The target was a WXG100 family type VII secretion target from Mycobacteroides.

Target sequence: MGDYKFDINGMDPNARSDAADAASKIVHMSENAGHIQAADMLRARDHFDAALRQWGEPPSMEGWGDLPTGQDVSKQYQQSHQVTRGLLTSMRATCQQLADHFLAMEMLYLNTEERNGRRINPYKDGTTTVGY

Starting binder sequence: MRRSSIEFLERIERNLDRQLEQINELEEFIEDSGGSRFLRRMLRKKLKFIAKQYELLQELIAAVKRYARSDDPDTRDEVDDTRNELRDFLPGRR

Co-folded model of the target and the binder:
């Protein structure tokens, strides 16, 4: 376990482009909005991860054998289980990517402010906000 | 003897109830999250899809239970109809 370090230039190019696209649609309310939302996404990621672990294996096939149409119903049940695990996995990954995005957006905002050596004045500089 | 088959199906029903409860809890967490509207919308769509899938699965299991009890063509048709509805709802049948 180490400090979370994020380097936007080290992101996968597709993830960075997706992150930048999402940033253009997010309203910034304060300097710390990015890491607050990143923390929310990491908590959501952990909830999806816990759901995945609890989802487990599908129930045994043994009970289906004597039921009318049991094999076909069992296959549908198995497919539903597999589809759901795939979706939960995708949502966990999305939460991680969005957390990275929120931190990247905050770091870009802070780097722009630091480079100019000025505090952000929302009334005077139309370029102080990233995406509305 | 159909008692063991009914008990198996009722175990499946309890598992589905538990899984739907988990989905509802995830939906509530997402709705209560301080995250962006974009995130809530995207995750909500996926969670709604899972919930609908599992509601259809509950209907299918109930139909199988009725067929197991009655063993007549009408309840068999109900199983086939609900199975087809679930299949058509699922993405990408290979």
């Amino acid at each position: 376990m180490g400090d979370y370090k994020f380097d936007i230039n080290g992101m996968d190019p597709n993830a960075r482009s997706d992150a930048a696209d999402a940033a253009s649609k997010i309203v910034h309310m304060s300097e710390n909005a990015g890491h607050i939302q990143a923390a929310d996404m990491l908590r959501a990621r952990d909830h999806f991860d816990a759901a995945l672990r609890q989802w487990g294996e599908p129930p045994s096939m043994e009970g289906w054998g004597d039921l009318p149409t049991g094999q076909d119903v069992s296959k549908q049940y198995q497919q539903s289980h597999q589809v759901t695990r795939g979706l939960l996995t995708s949502m966990r990954a999305t939460c991680q990517q969005l957390a990275d995005h929120f931190l990247a957006m905050e770091m870009l905002y802070l780097n722009t402010e630091e480079r100019n050596g000025r505090r952000i004045n929302p009334y005077k500089d139309g370029t102080t906000t990233v995406g509305y | 003897m159909r008692r063991s088959s009914i008990e198996f199906l009722e175990r499946i029903e309890r598992n589905l109830d538990r899984q739907l409860e988990q989905i509802n809890e995830l939906e509530e967490f997402i709705e209560d999250s301080g995250g962006s509207r974009f995130l809530r919308r995207m995750l909500r769509k996926k969670l709604k899809f899972i919930a609908k899938q599992y509601e259809l699965l509950q209907e299918l299991i109930a139909a199988v239970k009725r067929y197991a009890r009655s063993d007549d063509p009408d309840t068999r048709d109900e199983v086939d109809d609900t199975r087809n509805e679930l299949r058509d709802f699922l993405p990408g049948r290979r």

Every structure and every effect on binding described here came from computational prediction, and none was measured.

## Mutant 1

In the starting binder, which served as the first template, Ile23 in helix 1 was changed to Leu and Leu60 in helix 2 to Asp. Predicted binding was far weaker. Ile23 had rested against target Trp55 and Leu60 against target Val73, but the mutant could not be placed reliably. A carboxylate facing a nonpolar valine seemed the likelier cause, although the mutations were not tested separately.

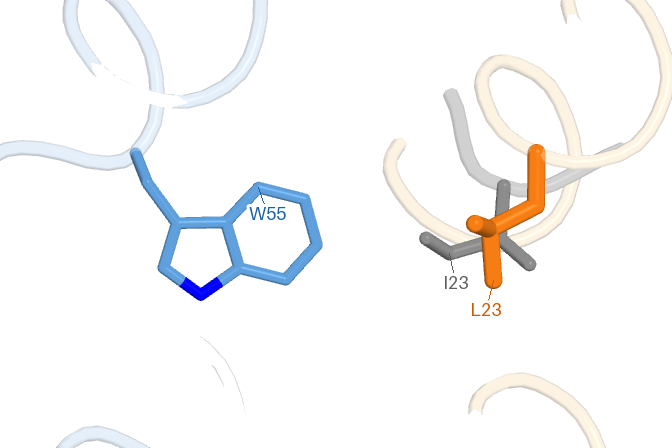
Ile23 to Leu near target Trp55, with the mutant overlaid on the template's pose, the old side chain in gray, the new one in orange and target residues in blue. Only one of the repeated predictions is pictured each time, with dashes for its possible hydrogen bonds; the text follows the consensus of the predictions, so the two can differ.

## Mutant 2

Pairing Ile12 to Asn with Leu43 to Arg weakened predicted binding. In the template, Ile12 of helix 1 lay against target Pro59 and Tyr77, and Leu43 of helix 2 against target Phe48 and Met91. No dependable pose emerged for the mutant. Both mutations put polar groups where hydrophobic surfaces had met, so either could have been responsible.

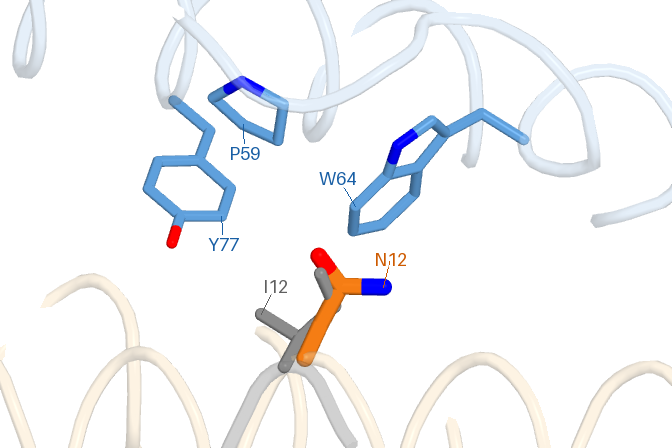
Ile12 to Asn, shown with target Pro59, Trp64 and Tyr77.

## Mutant 3

Phe49 to Leu, in binder helix 2, gave much weaker predicted binding. The ring had covered target Leu87, and without it the binder's position was uncertain. Since leucine is also hydrophobic, the result suggested that the reach or flat face of phenylalanine mattered here.

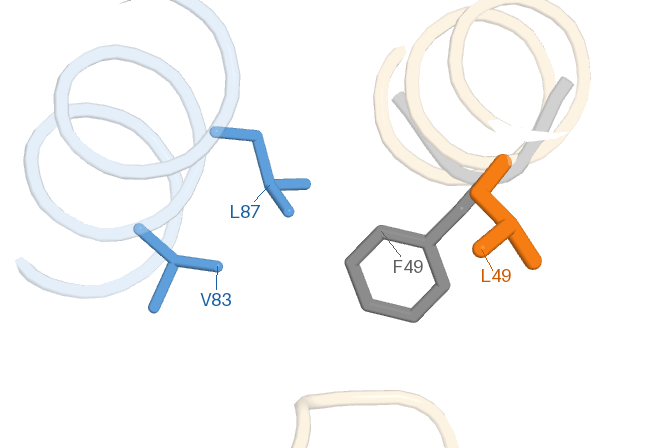
Phe49 to Leu beside target Val83 and Leu87.

## Mutant 4

With Leu39 to Phe in helix 2, predicted binding was weaker. The leucine had touched target Met41 and Leu98, whereas the phenylalanine kept only Leu98. A new backbone hydrogen bond from binder Arg83 to target Gln76 did not make up the difference. The rigid ring probably fitted this spot less well than a branched chain.

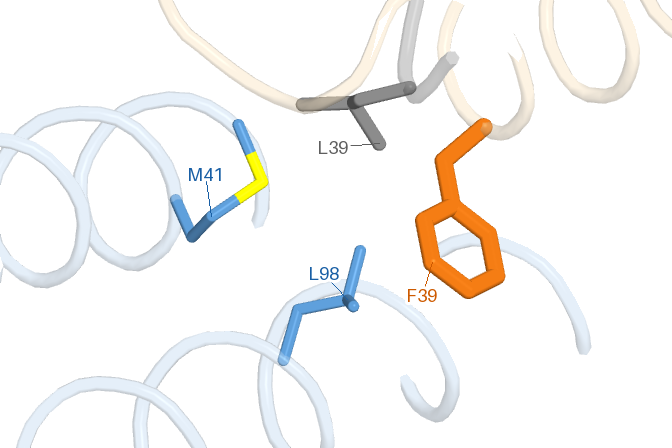
Leu39 to Phe with target Met41 and Leu98.

## Mutant 5

Near the start of helix 1, Ser5 to Gly weakened predicted binding. Serine had sat against target Leu67, which glycine only grazed, although binder Met1 now reached that residue. Losing the small side chain may have loosened the packing, and glycine's flexibility may also have unsettled the helix end.

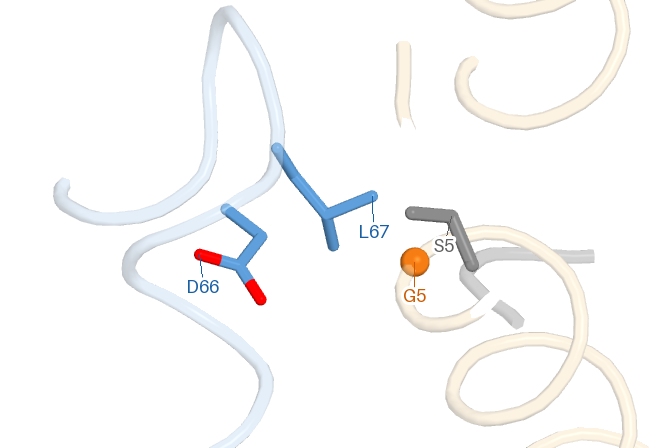
Ser5 to Gly next to target Asp66 and Leu67.

## Mutant 6

Gln22 to Ile, in helix 1, made predicted binding far stronger, and this mutant became the template. Glutamine had hydrogen-bonded to target Gln54 while lying against it and Trp55. Isoleucine gave up the bond, kept that packing and added target Ala51. Elsewhere, binder Gln19 gained a hydrogen bond to the backbone of target Trp55, and binder Leu39 lost touch with target Leu98. Nonpolar coverage of the alanine and tryptophan appeared to be worth more than the original polar contact.

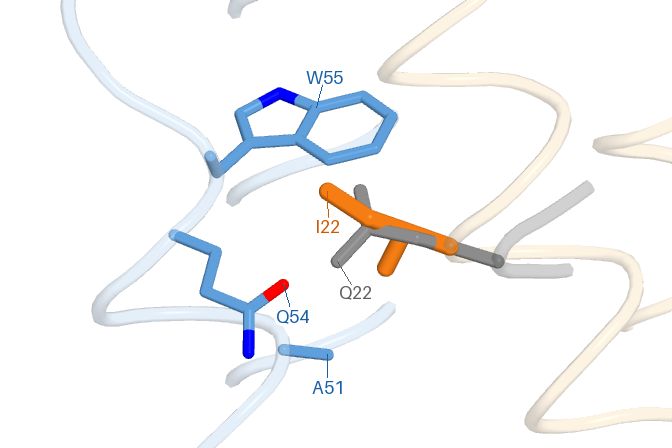
Gln22 to Ile among target Ala51, Gln54 and Trp55.

## Mutant 7

Leu9 to Ile in helix 1 left predicted binding about the same and was not kept. Either isomer contacted target Leu67. Binder Asn15 picked up target Pro59 and binder Tyr54 picked up target Ser80, while binder Ser5 left Leu67 and binder Arg18 and Gln19 lost hydrogen bonds to the target backbone. These shifts may have roughly cancelled.

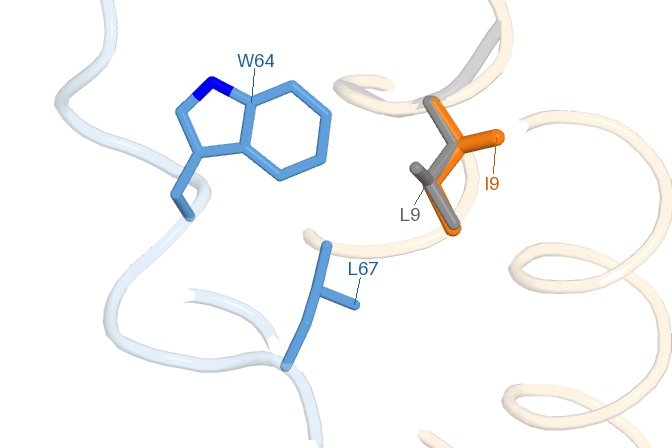
Leu9 to Ile with target Trp64 and Leu67.

## Mutant 8

Changing Phe29 to Ser, late in helix 1, led to weaker predicted binding. The ring had spanned target Arg43, Ala44 and His47, but serine reached only His47. Binder Ile30 took up contact with target Ala44 and the backbone of binder Gly35 bonded to target Asp40, while binder Gln19 and Met42 lost interactions. A small polar side chain probably left too much of this target helix uncovered.

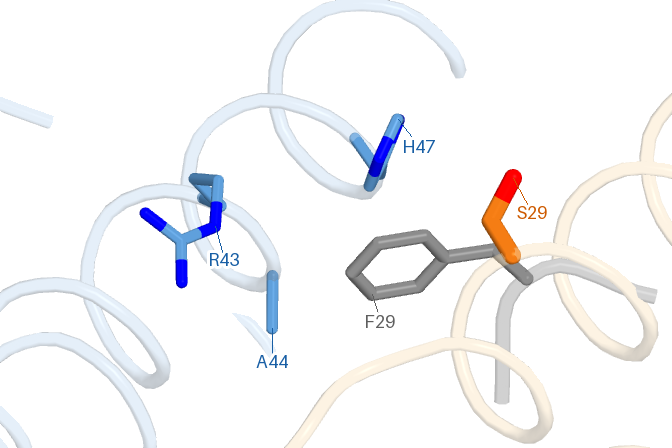
Phe29 to Ser alongside target Arg43, Ala44 and His47.

## Mutant 9

Leu16 to Lys and Leu47 to Lys were made together, and predicted binding was weaker. Leu16 in helix 1 had met target Tyr77, and Leu47 in helix 2 had met target Met91. Neither lysine held a lasting contact with the target, consistent with charged groups preferring solvent to these largely nonpolar partners. Other contacts were both gained and lost, and the cost could not be assigned to either mutation alone.

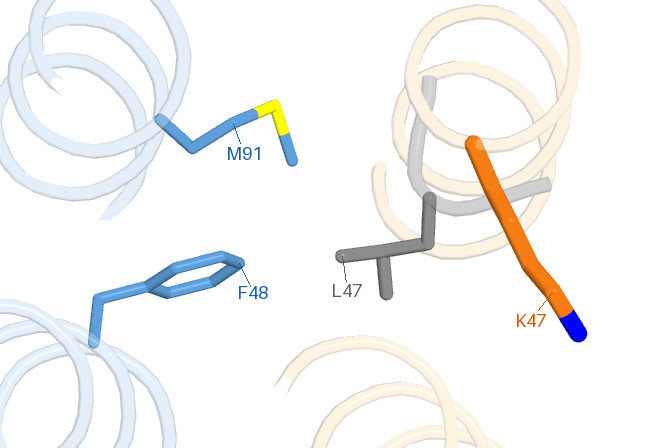
Leu47 to Lys near target Phe48 and Met91.

## Mutant 10

Gln53 to Leu in helix 2 strengthened predicted binding and was carried into the template. Glutamine had hydrogen-bonded to target Ser80 and Thr84, whereas leucine simply lay against Ser80. Binder Ile50 also gained target Leu88, and binder Arg83 gained a salt bridge to target Asp72 and contact with Val73. The old hydrogen bonds may have barely repaid the cost of stripping water from the amide, and leucine may have let the neighbouring surfaces settle closer.

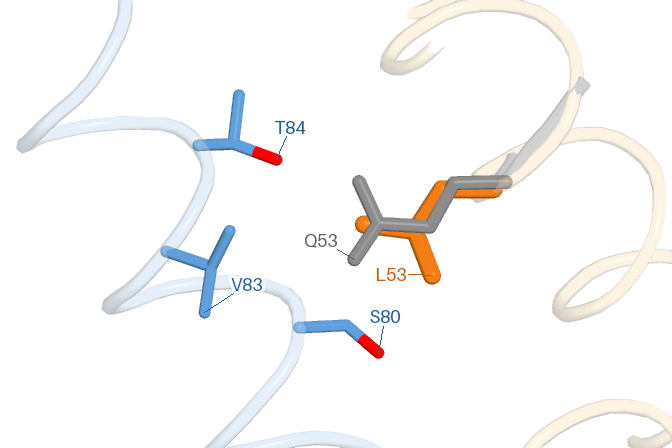
Gln53 to Leu with target Ser80, Val83 and Thr84.

## Mutant 11

After Phe29 to Val, predicted binding was essentially unchanged, so the template kept phenylalanine. Valine still reached target Ala44 and His47, though not Arg43. Binder Gly34 and Leu39 gained contacts with target Asp40 and Leu98 respectively, while binder Leu43 lost target Phe48. Set beside the serine result, this suggested that position 29 needed some nonpolar bulk but not necessarily a ring.

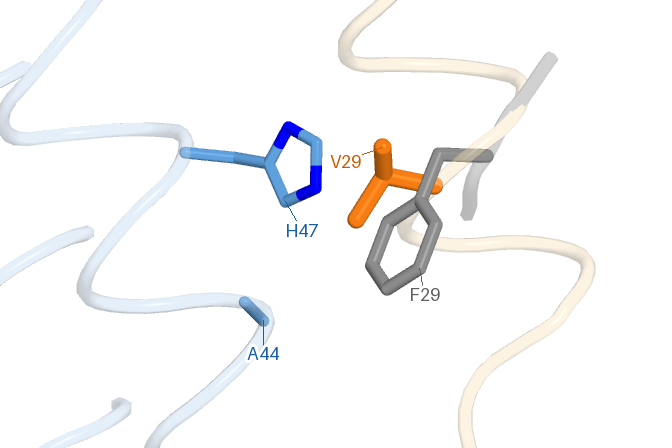
Phe29 to Val by target Ala44 and His47, with the template binder overlaid on the mutant's pose.

## Mutant 12

Leu43 to Phe in helix 2 was combined with Arg83 to Leu in helix 3. Predicted binding was stronger, and both mutations entered the template. Phe43 retained target Phe48 and Met91 and extended to Thr94 and Cys95, apparently filling more of a mostly hydrophobic patch. Leu83 stayed against target Asp72, Val73 and Gln76 without arginine's salt bridge or hydrogen bonds. Binder Ile50 lost target Leu88, and binder Leu86 lost target Gln76. The wider reach of Phe43 was a plausible explanation, but neither mutation was isolated.

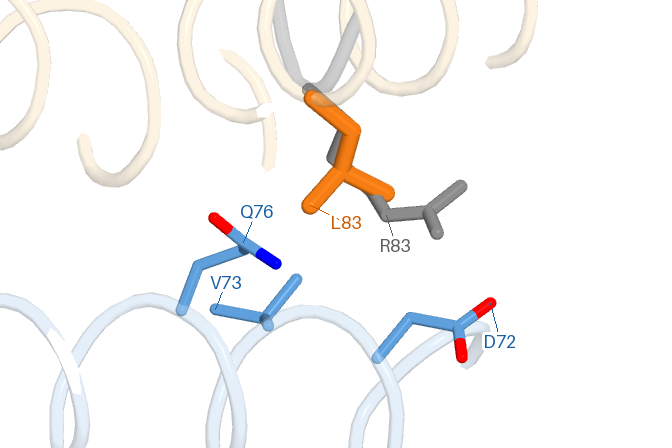
Arg83 to Leu beside target Asp72, Val73 and Gln76.

## Mutant 13

Gln19 to His and Phe29 to Tyr, both in helix 1, made no real difference to predicted binding and were not adopted. Histidine reproduced glutamine's contact with target Trp55, including the hydrogen bond to its backbone. Tyrosine covered target Ala44 and His47 just as phenylalanine did in this template. Each replacement seemed to do the same job as its predecessor.

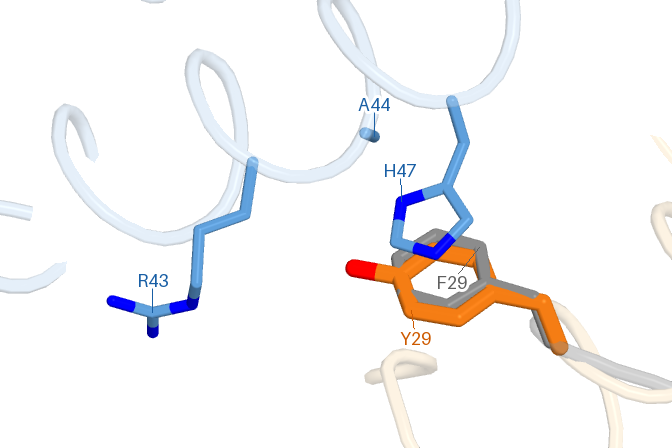
Phe29 to Tyr with target Arg43, Ala44 and His47.

## Mutant 14

With Ile22 to Glu and Leu57 to Ala, predicted binding became much weaker. Glu22 still touched target Ala51 and Trp55 but lost Gln54, and it brought a charge to the site where isoleucine had outdone glutamine. In helix 2, Ala57 no longer held leucine's contacts with target Tyr77 and Ser80. The hydrogen bond from binder Asn15 to Tyr77 also disappeared. Both mutations could have contributed.

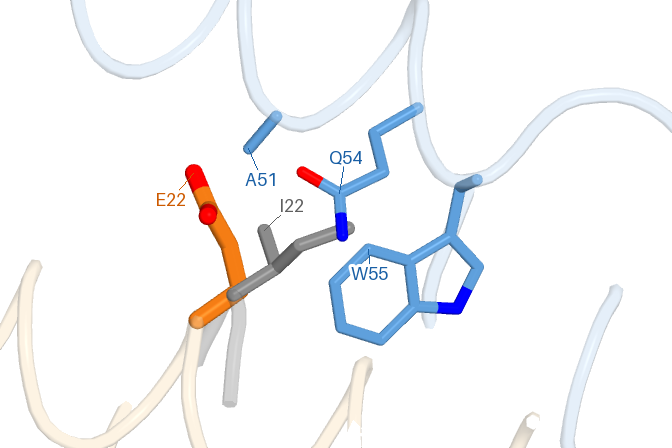
Ile22 to Glu among target Ala51, Gln54 and Trp55.

## Mutant 15

Binder Arg76 to Lys in helix 3, together with Leu90 to Tyr in the following loop, left predicted binding about level, and the template was retained. Lysine lost arginine's contact with target Thr69. Leu90 had lain against target Gln79, Ser80 and Val83; tyrosine kept Gln79 and Val83 and formed hydrogen bonds to target Gln76 and Ser80. Either these bonds added little, or the lysine offset them.

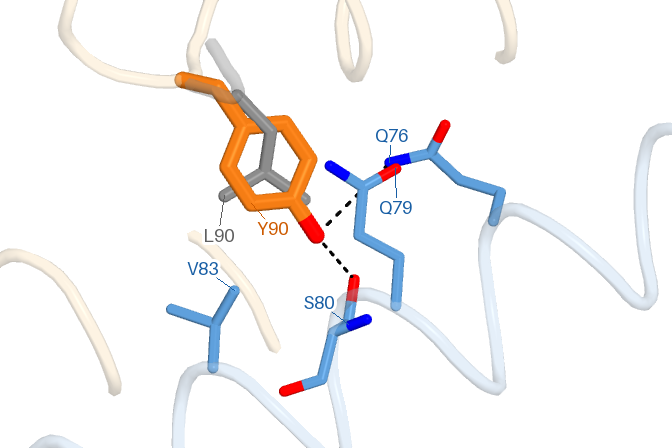
Leu90 to Tyr with target Gln76, Gln79, Ser80 and Val83.

## Mutant 16

Ile22 to Gly and Leu26 to Met, a turn apart in helix 1, sharply weakened predicted binding. Glycine kept none of isoleucine's contacts with target Ala51, Gln54 and Trp55. Methionine retained target His47 and Phe48 but exchanged Ala51 for Ala44. Binder Arg18 and Gln19 also lost their hydrogen bonds to the target backbone. The gap at position 22 looked like the larger problem, though an effect of Met26 could not be excluded.

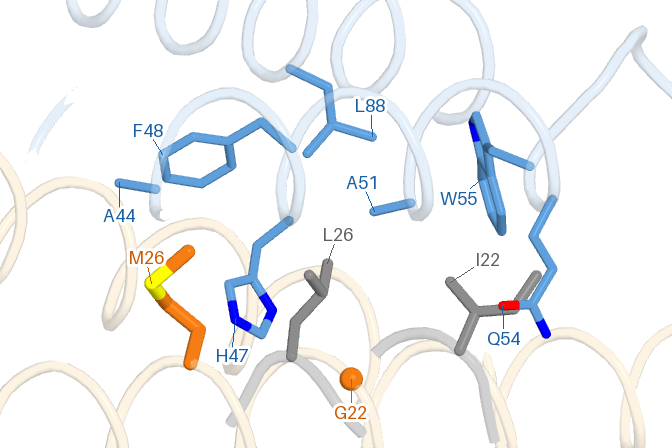
Leu26 to Met and Ile22 to Gly with target Ala44, His47, Phe48, Ala51, Gln54, Trp55 and Leu88.

## Mutant 17

Leu16 to Trp in helix 1 resulted in weaker predicted binding. Tryptophan still met target Tyr77, but binder Ile12 lost that residue and binder Ile61 lost target Trp64. The bulky indole may have pushed neighbouring side chains away from their partners.

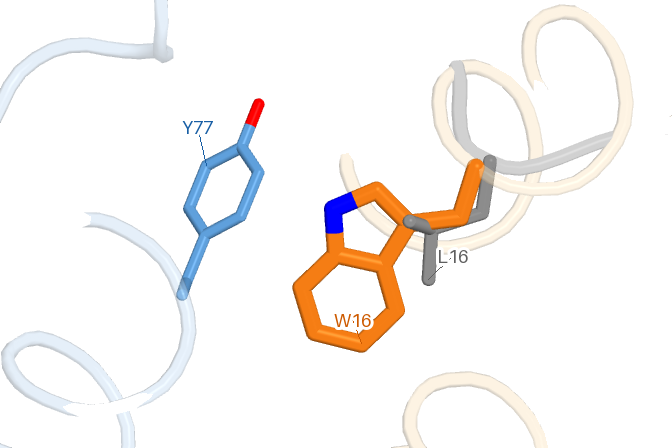
Leu16 to Trp next to target Tyr77.

## Final design

The best design was mutant 12, which carried Gln22 to Ile, Leu43 to Phe, Gln53 to Leu and Arg83 to Leu. Its predicted binding was far stronger than that of the starting binder, and its interface was modelled with confidence.

Final binder sequence: MRRSSIEFLERIERNLDRQLEIINELEEFIEDSGGSRFLRRMFRKKLKFIAKLYELLQELIAAVKRYARSDDPDTRDEVDDTLNELRDFLPGRR

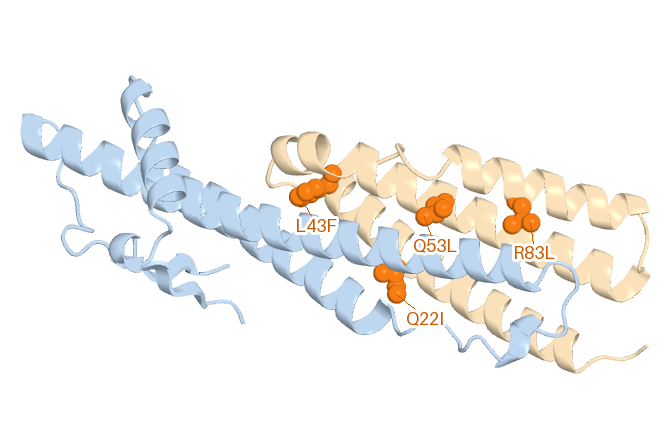
The whole final complex, with the target in pale blue, the binder in pale orange and side chains that differ from the start as orange spheres.

## What the predictions favored

The predictions favored well-fitted nonpolar side chains along binder helices 1 and 2. The clearest gain came from isoleucine at position 22, over target Ala51, Gln54 and Trp55, followed by leucine at 53 against target Ser80. Each replaced a hydrogen-bonding glutamine. Phe43, facing target Phe48, Met91, Thr94 and Cys95, and Leu83 in helix 3, near target Val73, were favored as a pair. Polar contacts remained around this core, from binder Asn15 to target Tyr77, from binder Arg18 and Gln19 to the target backbone around Trp55, and from binder Arg87 to target Asp72.

Size mattered as well. Binder position 49 preferred phenylalanine to leucine against target Leu87, whereas leucine did better than phenylalanine at 39 and tryptophan at 16. Position 29 accepted valine or, in a double mutant, tyrosine, and position 9 accepted isoleucine.

The predictions disfavored trimming binder contacts down to glycine at 5 or serine at 29. They also disfavored the double mutants that put polar or charged residues at 12, 16, 22, 43, 47 or 60, or very small ones at 22 or 57. Although the individual costs there were unresolved, the safest expectation was to keep those positions hydrophobic and large enough to reach the target.